# Minibinder variants against a MerR family transcriptional regulator from Actinomycetes

Target sequence: MRLTPIATVVDHFDIPLSTLHYWERRGLLTAHRRGGRRCYDQEQLYRIALIKQWQRTGLMSLDDIVTLLTARSTTTDWRASVTAHVAAIDDRMRELETARRYLDWLLTCTHDGDLERCPNYRSSVTLPDPAQLTSPSDE

Starting binder sequence: GDDEWVPIFFALAPVMEEAYKRWKATRSPEDRAELREVIAILKRLADKNQPSDPEDEEFIDDVMDVIELRLERLESN

Folding the sequences together gives this model.
Amino acid sequence: MRLTPIATVVDHFDIPLSTLHYWERRGLLTAHRRGGRRCYDQEQLYRIALIKQWQRTGLMSLDDIVTLLTARSTTTDWRASVTAHVAAIDDRMRELETARRYLDWLLTCTHDGDLERCPNYRSSVTLPDPAQLTSPSDE
Amino acid sequence: GDDEWVPIFFALAPVMEEAYKRWKATRSPEDRAELREVIAILKRLADKNQPSDPEDEEFIDDVMDVIELRLERLESN
């Protein structure tokens, strides 16, 4: 059985040692001992890579990952969980696209000065009706 | 008690991680020296002491394995 020492895993995947210990405590990983060293078999390396990918680039929380991966032989269809995650990513992408369009529009401003005085910015703001302002006191 | 050094060791392990990341990014002699200093402190703590808690021992052993690999990388660069 091919085993990889934990020190090699730390350096290869750029994952802190404490993170690997934490994932093991959460039930995500199973390690072996060989020659006094903590080691992982190939299946665990694939799992480490998967957890890293989903934590770093996905919207899935560690709790969600734990639920997905620790459902044993009674695990239903992981595809439903991944599909829901894709939909959440699509929603976030639409939000970011809207924000990006706003920032691109803001950058078309040729104003020489503070952002808060930029005509593009100010035109995007609806202020309270002037009739709702307090009148100057005659007292 | 006997394990007063263990919290010090645990506090320094992340300092080693940060020093290693800096050295990887810069490859500068200064960052190399800082990494070597932190490693030397960790090795001295582990060489002079024995943890009483088996979970602490396992983590410390794994840190020492990481140290060995990193010293090899430092010598090859």
């Amino acid at each position: 059985m091919r085993l990889t020492p934990i020190a090699t895993v730390v350096d290869h995947f750029d994952i802190p040692l404490s993170t690997l210990h934490y994932w093991e405590r959460r039930g995500l990983l199973t390690a072996h001992r060989r020659g006094g060293r903590r080691c992982y078999d190939q299946e665990q390396l694939y799992r480490i890579a998967l957890i890293k990918q989903w934590q770093r680039t996905g919207l899935m929380s560690l709790d969600d990952i734990v639920t997905l991966l620790t459902a044993r032989s009674t695990t239903t269809d992981w595809r439903a969980s991944v599909t829901a995650h894709v939909a959440a990513i699509d929603d976030r992408m639409r939000e970011l696209e809207t924000a990006r369009r706003y920032l691109d529009w803001l950058l078309t401003c040729t104003h020489d000065g503070d952002l808060e005085r930029c005509p593009n910015y100010r035109s995007s703001v609806t202020l309270p009706d002037p009739a709702q302002l307090t009148s100057p006191s005659d007292e | 008690g006997d394990d007063e050094w263990v919290p010090i060791f645990f506090a320094l392990a992340p300092v080693m991680e940060e020093a290693y990341k800096r050295w990887k990014a810069t490859r500068s002699p200064e960052d190399r020296a800082e990494l070597r200093e932190v490693i030397a402190i960790l090795k001295r703590l582990a060489d002079k002491n024995q943890p009483s808690d088996p979970e602490d021992e396992e983590f410390i052993d794994d840190v020492m394995d990481v140290i060995e690999l990193r010293l090899e990388r430092l010598e090859s660069n």

All structures, and all gains, losses and neutral effects described here, are computed rather than measured.

## 1. L69N

The predicted verdict on L69N is destabilizing for binding. On binder helix 3, L69 rests against target A7 and D11, whereas asparagine keeps only a hydrogen bond to D11. That bond probably cannot repay the lost nonpolar contact. The starting design remains the current lead.

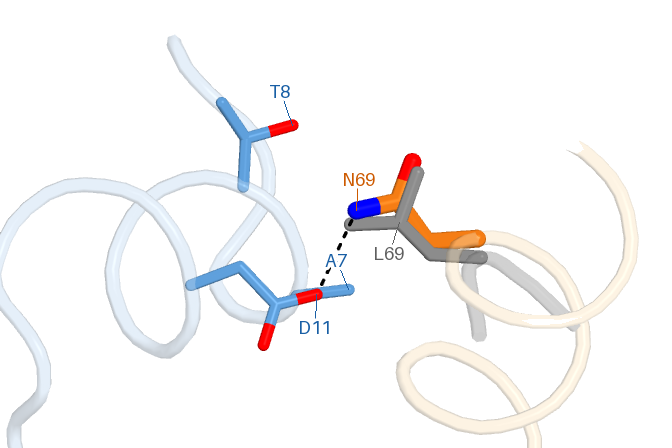
L69N near target A7, T8 and D11, with the old side chain gray, the new one orange and target residues blue. The close-ups each come from a single predicted structure, whose polar contacts are dashed; a bond that most other predictions lack is treated as absent in the text.

## 2. V38I+D65V+L69Y

With V38I+D65V+L69Y, the binder is predicted to hold the target about as firmly. Binder position 38, on helix 2, makes no lasting target contact. V65 still touches target R37 but gives up the salt bridge, and Y69 preserves leucine's contacts. New polar links, from binder Y20 to target D11 and binder E55 to target R25, may offset the loss. The edits are not kept.

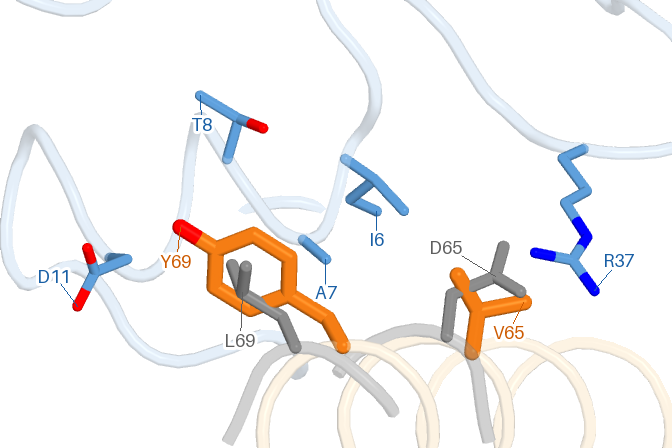
L69Y and D65V with target I6, A7, T8, D11 and R37.

## 3. Y20T+D62I+D65I

After Y20T+D62I+D65I, predicted affinity is far lower, and the edits are rejected. The binder can no longer be placed reliably on the target, so the new contacts are unknown. Y20, on helix 1, only grazes target D11 in the current lead. D62, however, touches target I6 and L17, hydrogen-bonds to H21 and pairs with R38, while D65 pairs with R37. Removing both carboxylates beside these arginines is a plausible cause.

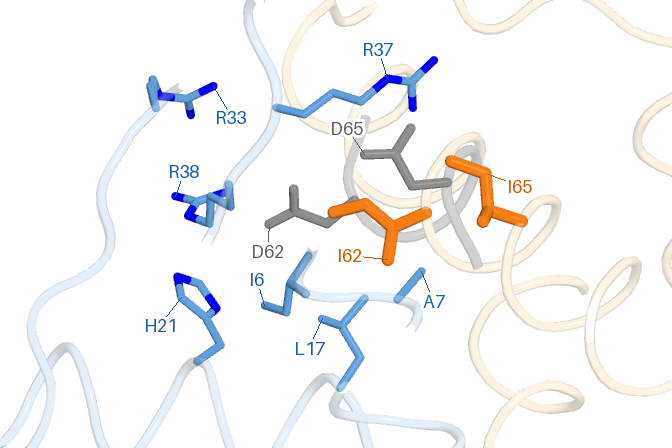
D62I and D65I with target I6, A7, L17, H21, R33, R37 and R38.

## 4. E58D+V63A+E75A

With E58D+V63A+E75A, predicted binding goes up. On helix 3, E58 pairs with target R38, and the shorter aspartate also engages R33. A63 largely withdraws from target L17, and position 75 has no steady contact in either form. The added salt bridge is a likely contributor, although the edits are not separated. All three carry forward into the current lead.

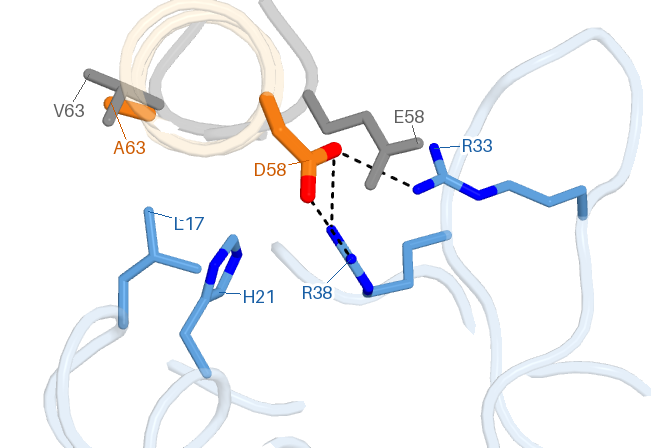
E58D and V63A with target L17, H21, R33 and R38.

## 5. F59Y+A63V+L69Y

The F59Y+A63V+L69Y variant loses predicted affinity and is dropped. Y59 retains phenylalanine's contacts with target L17, S18 and H21, V63 restores contact with L17, and Y69 adds a hydrogen bond to D11. Elsewhere, binder R70 loses its salt bridge to D11, Y20 leaves D11, and V66 leaves target V10. The bulkier side chains may disturb their neighbors.

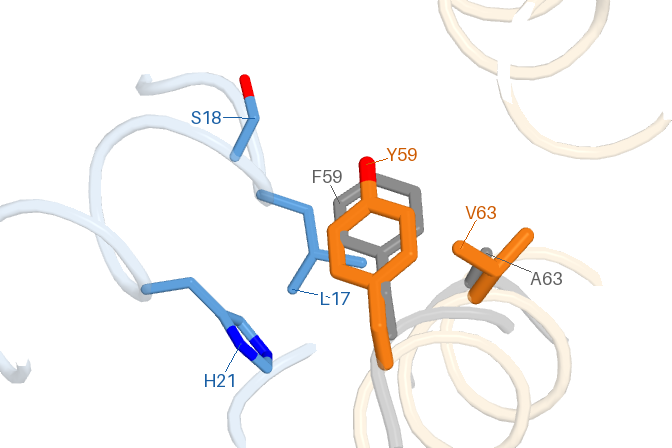
F59Y and A63V with target L17, S18 and H21.

## 6. R73Q

Adding R73Q should make binding tighter. Near the end of helix 3, a salt bridge to target D11 becomes a hydrogen bond. Binder K21, on helix 1, gains a salt bridge to target D14, and L69 regains contact with D11 as Y20 loses it. With binder R70 already pairing with D11, a smaller, neutral partner may fit better than another arginine. R73Q joins the current lead.

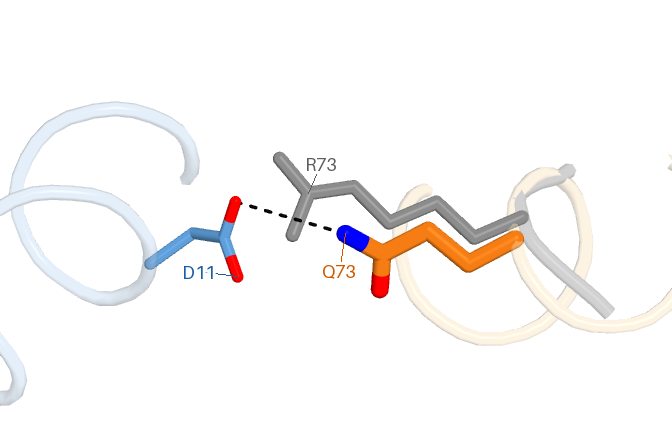
R73Q beside target D11.

## 7. A63V+D65V+I67V

For A63V+D65V+I67V, the computed verdict is roughly neutral for binding. V63 meets target L17, V65 trades a salt bridge for nonpolar contact with target R37, and position 67 stays off the interface. Binder E68 picks up a salt bridge to R37, which may compensate. The current lead is unchanged.

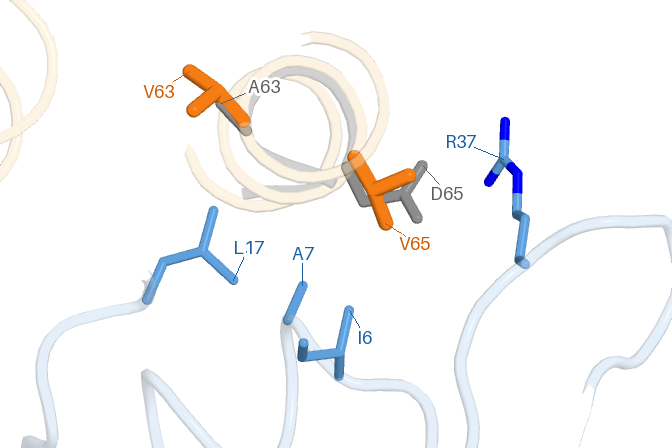
D65V and A63V with target I6, A7, L17 and R37.

## 8. A63V

With A63V alone, the modelled binder holds the target about as firmly. Valine reaches target L17 better than alanine does, but binder V66 loses touch with target V10. Either small nonpolar residue seems acceptable, which suggests that V63A contributes little to variant 4. Alanine stays.

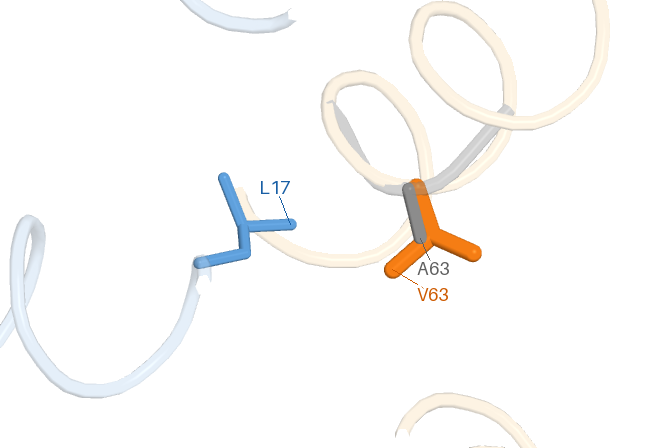
A63V beside target L17.

## 9. F59L+D61T+R70K

After F59L+D61T+R70K, expected affinity is lower. L59 touches target H21 but no longer L17 or S18. T61 still meets target R37, without aspartate's salt bridge or backbone hydrogen bond. K70 lets go of target D11, and binder K21 loses its pairing with target D14. Any of these losses along the interface could matter, and the edits are discarded.

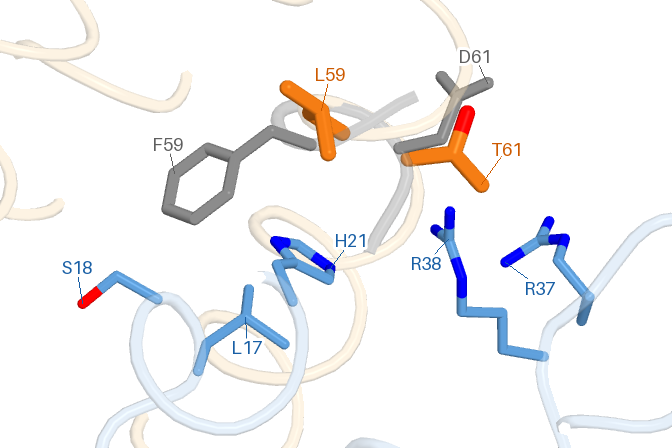
F59L and D61T with target L17, S18, H21, R37 and R38.

## 10. F59Y

With F59Y, predicted binding stays essentially put, and phenylalanine is retained. Either ring lies against target L17, S18 and H21, and the hydroxyl adds no hydrogen bond. Since A63V is also neutral alone, the loss in variant 5 may stem from L69Y or from the combination.

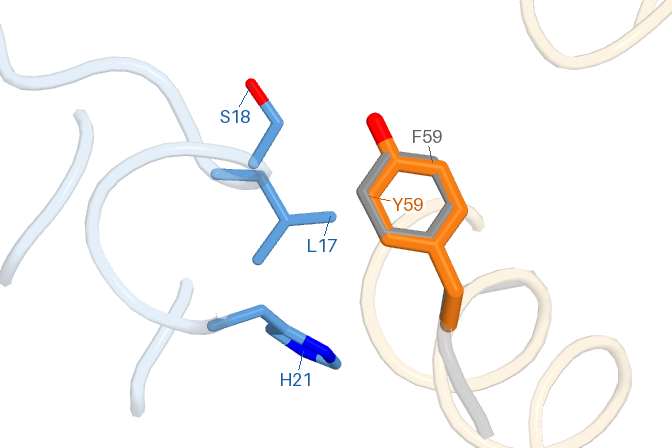
F59Y with target L17, S18 and H21.

## 11. P29A

The P29A variant roughly keeps its predicted affinity. Neither proline nor alanine at this helix 2 position makes steady contact with the target, which probably explains the tolerance. The edit is not adopted.

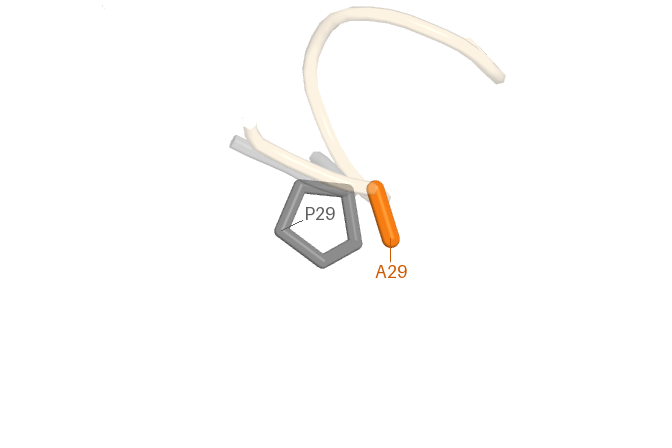
P29A, with no target residue close enough to be drawn.

## 12. D65E

Adding D65E should make binding much the same. Glutamate preserves the salt bridge to target R37, and its longer side chain also lies against that arginine. The extra contact brings no evident benefit, so D65 stays.

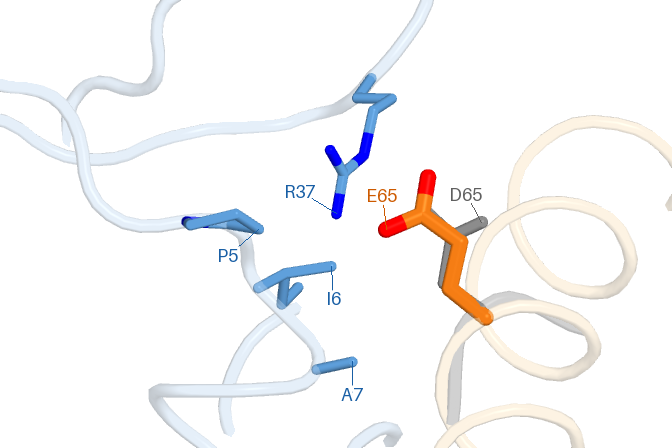
D65E with target P5, I6, A7 and R37.

## 13. K48R

The predicted verdict on K48R is about neutral for binding. The edit conserves a positive charge on helix 2, where neither side chain engages the target. The current lead keeps lysine.

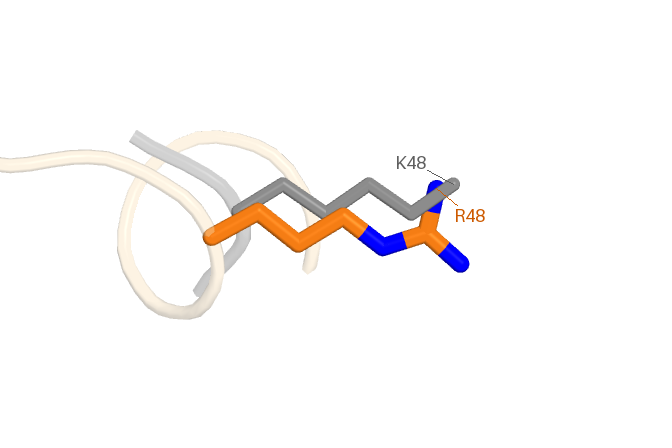
K48R, with no target residue near enough to show.

## 14. E55R+D61E+L69G

With E55R+D61E+L69G, the binder is predicted to hold the target far less firmly. Position 55 on helix 3, previously without steady contact, now brings a positive charge against target R25. E61 loses aspartate's bonds to target R37 and only brushes R33. G69 abandons target A7 and D11, and glycine may also weaken the helix. Repulsion and lost contacts probably add up, and none of the edits is kept.

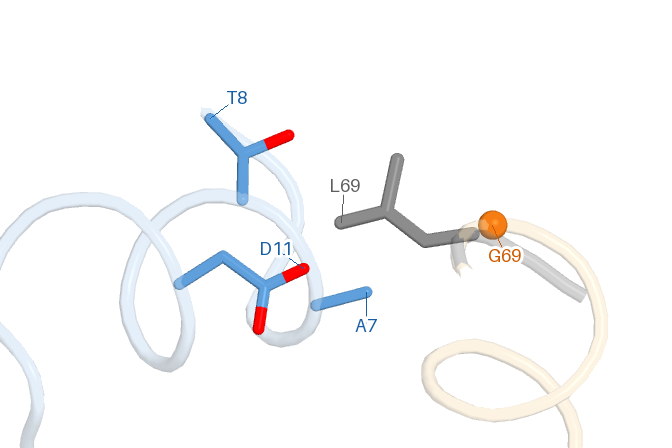
L69G with target A7, T8 and D11.

## 15. E55Q+D58S+L69V

After E55Q+D58S+L69V, computed affinity is much lower. Q55, like glutamate, stays clear of the target. S58 replaces the salt bridges to target R33 and R38 with a hydrogen bond to R38, and the shorter V69 reaches target A7 but not D11. Lost charge pairing and poorer packing may both contribute. The current lead stands.

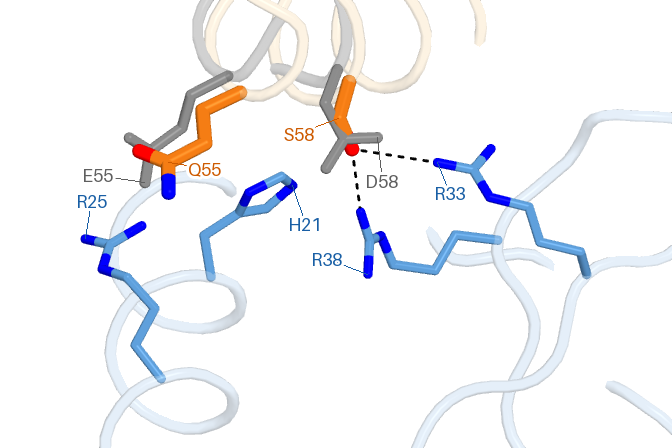
D58S and E55Q with target H21, R25, R33 and R38.

## 16. D58F+D61G+Q73N

With D58F+D61G+Q73N, predicted binding goes down sharply. F58 leans on target R33 but cannot form salt bridges. G61 keeps the backbone hydrogen bond to target R37 without the charge pairing, and N73 seems too short to hydrogen-bond to target D11. As in variant 15, a large loss accompanies removal of the acid at 58, though other edits may share the blame. The variant is set aside.

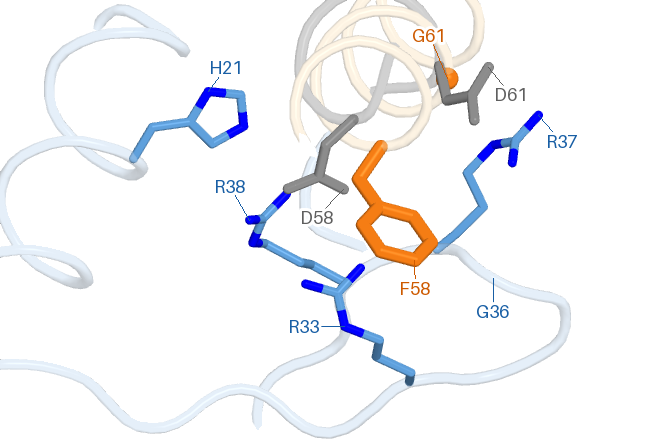
D58F and D61G with target H21, R33, G36, R37 and R38.

## 17. E55Y

The E55Y variant keeps about the same predicted affinity and is not adopted. Neither glutamate nor tyrosine holds a steady target contact here, so the charge at binder position 55 appears dispensable.

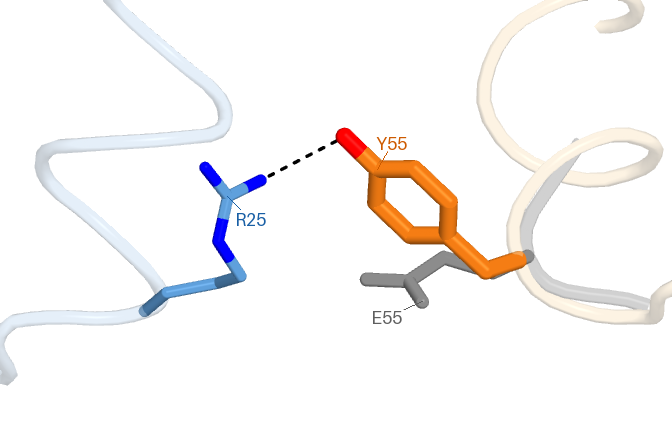
E55Y near target R25.

## The final design and what the target favors

The best design overall carries E58D+V63A+R73Q+E75A. It is predicted to bind far better than the starting design, with a confidently modelled interface.

Final binder sequence: GDDEWVPIFFALAPVMEEAYKRWKATRSPEDRAELREVIAILKRLADKNQPSDPEDEDFIDDAMDVIELRLEQLASN

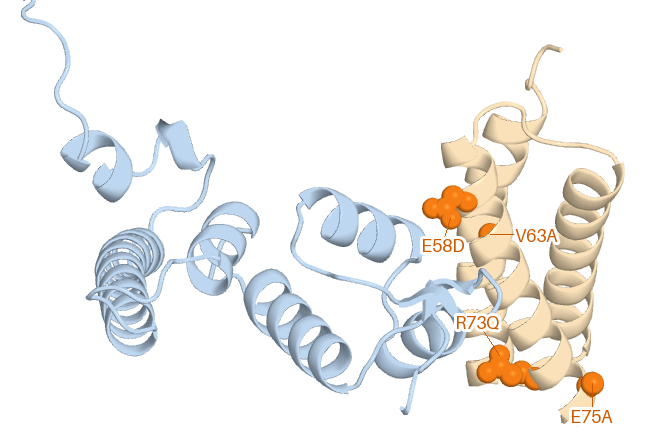
The final complex, with the target pale blue, the binder pale orange and side chains that differ from the start as orange spheres.

The predictions favor an interface carried by binder helix 3, with acidic side chains facing the strand arginines of the target. Binder D58 pairs with R33 and R38, D61 with R37, and D62 with R37 and R38 while also hydrogen-bonding to target H21. The evidence for these aspartates comes from combined edits. Position 65 is more permissive, accepting glutamate or, alongside other edits, valine.

Against the target's helices, the models favor an aromatic ring at binder position 59 over L17, S18 and H21, a small nonpolar residue at 63, V66 against A7 and V10, and leucine at 69 against A7 and D11. Target D11 is well served by binder R70 together with a neutral Q73, and target D14 by binder K21.

The predictions argue against stripping the acids at binder positions 58, 61 and 62, placing a small or polar residue at 69, and probably bringing a positive charge near target R25. The edits tried at binder positions 29 and 48, away from the interface, offer no predicted gain.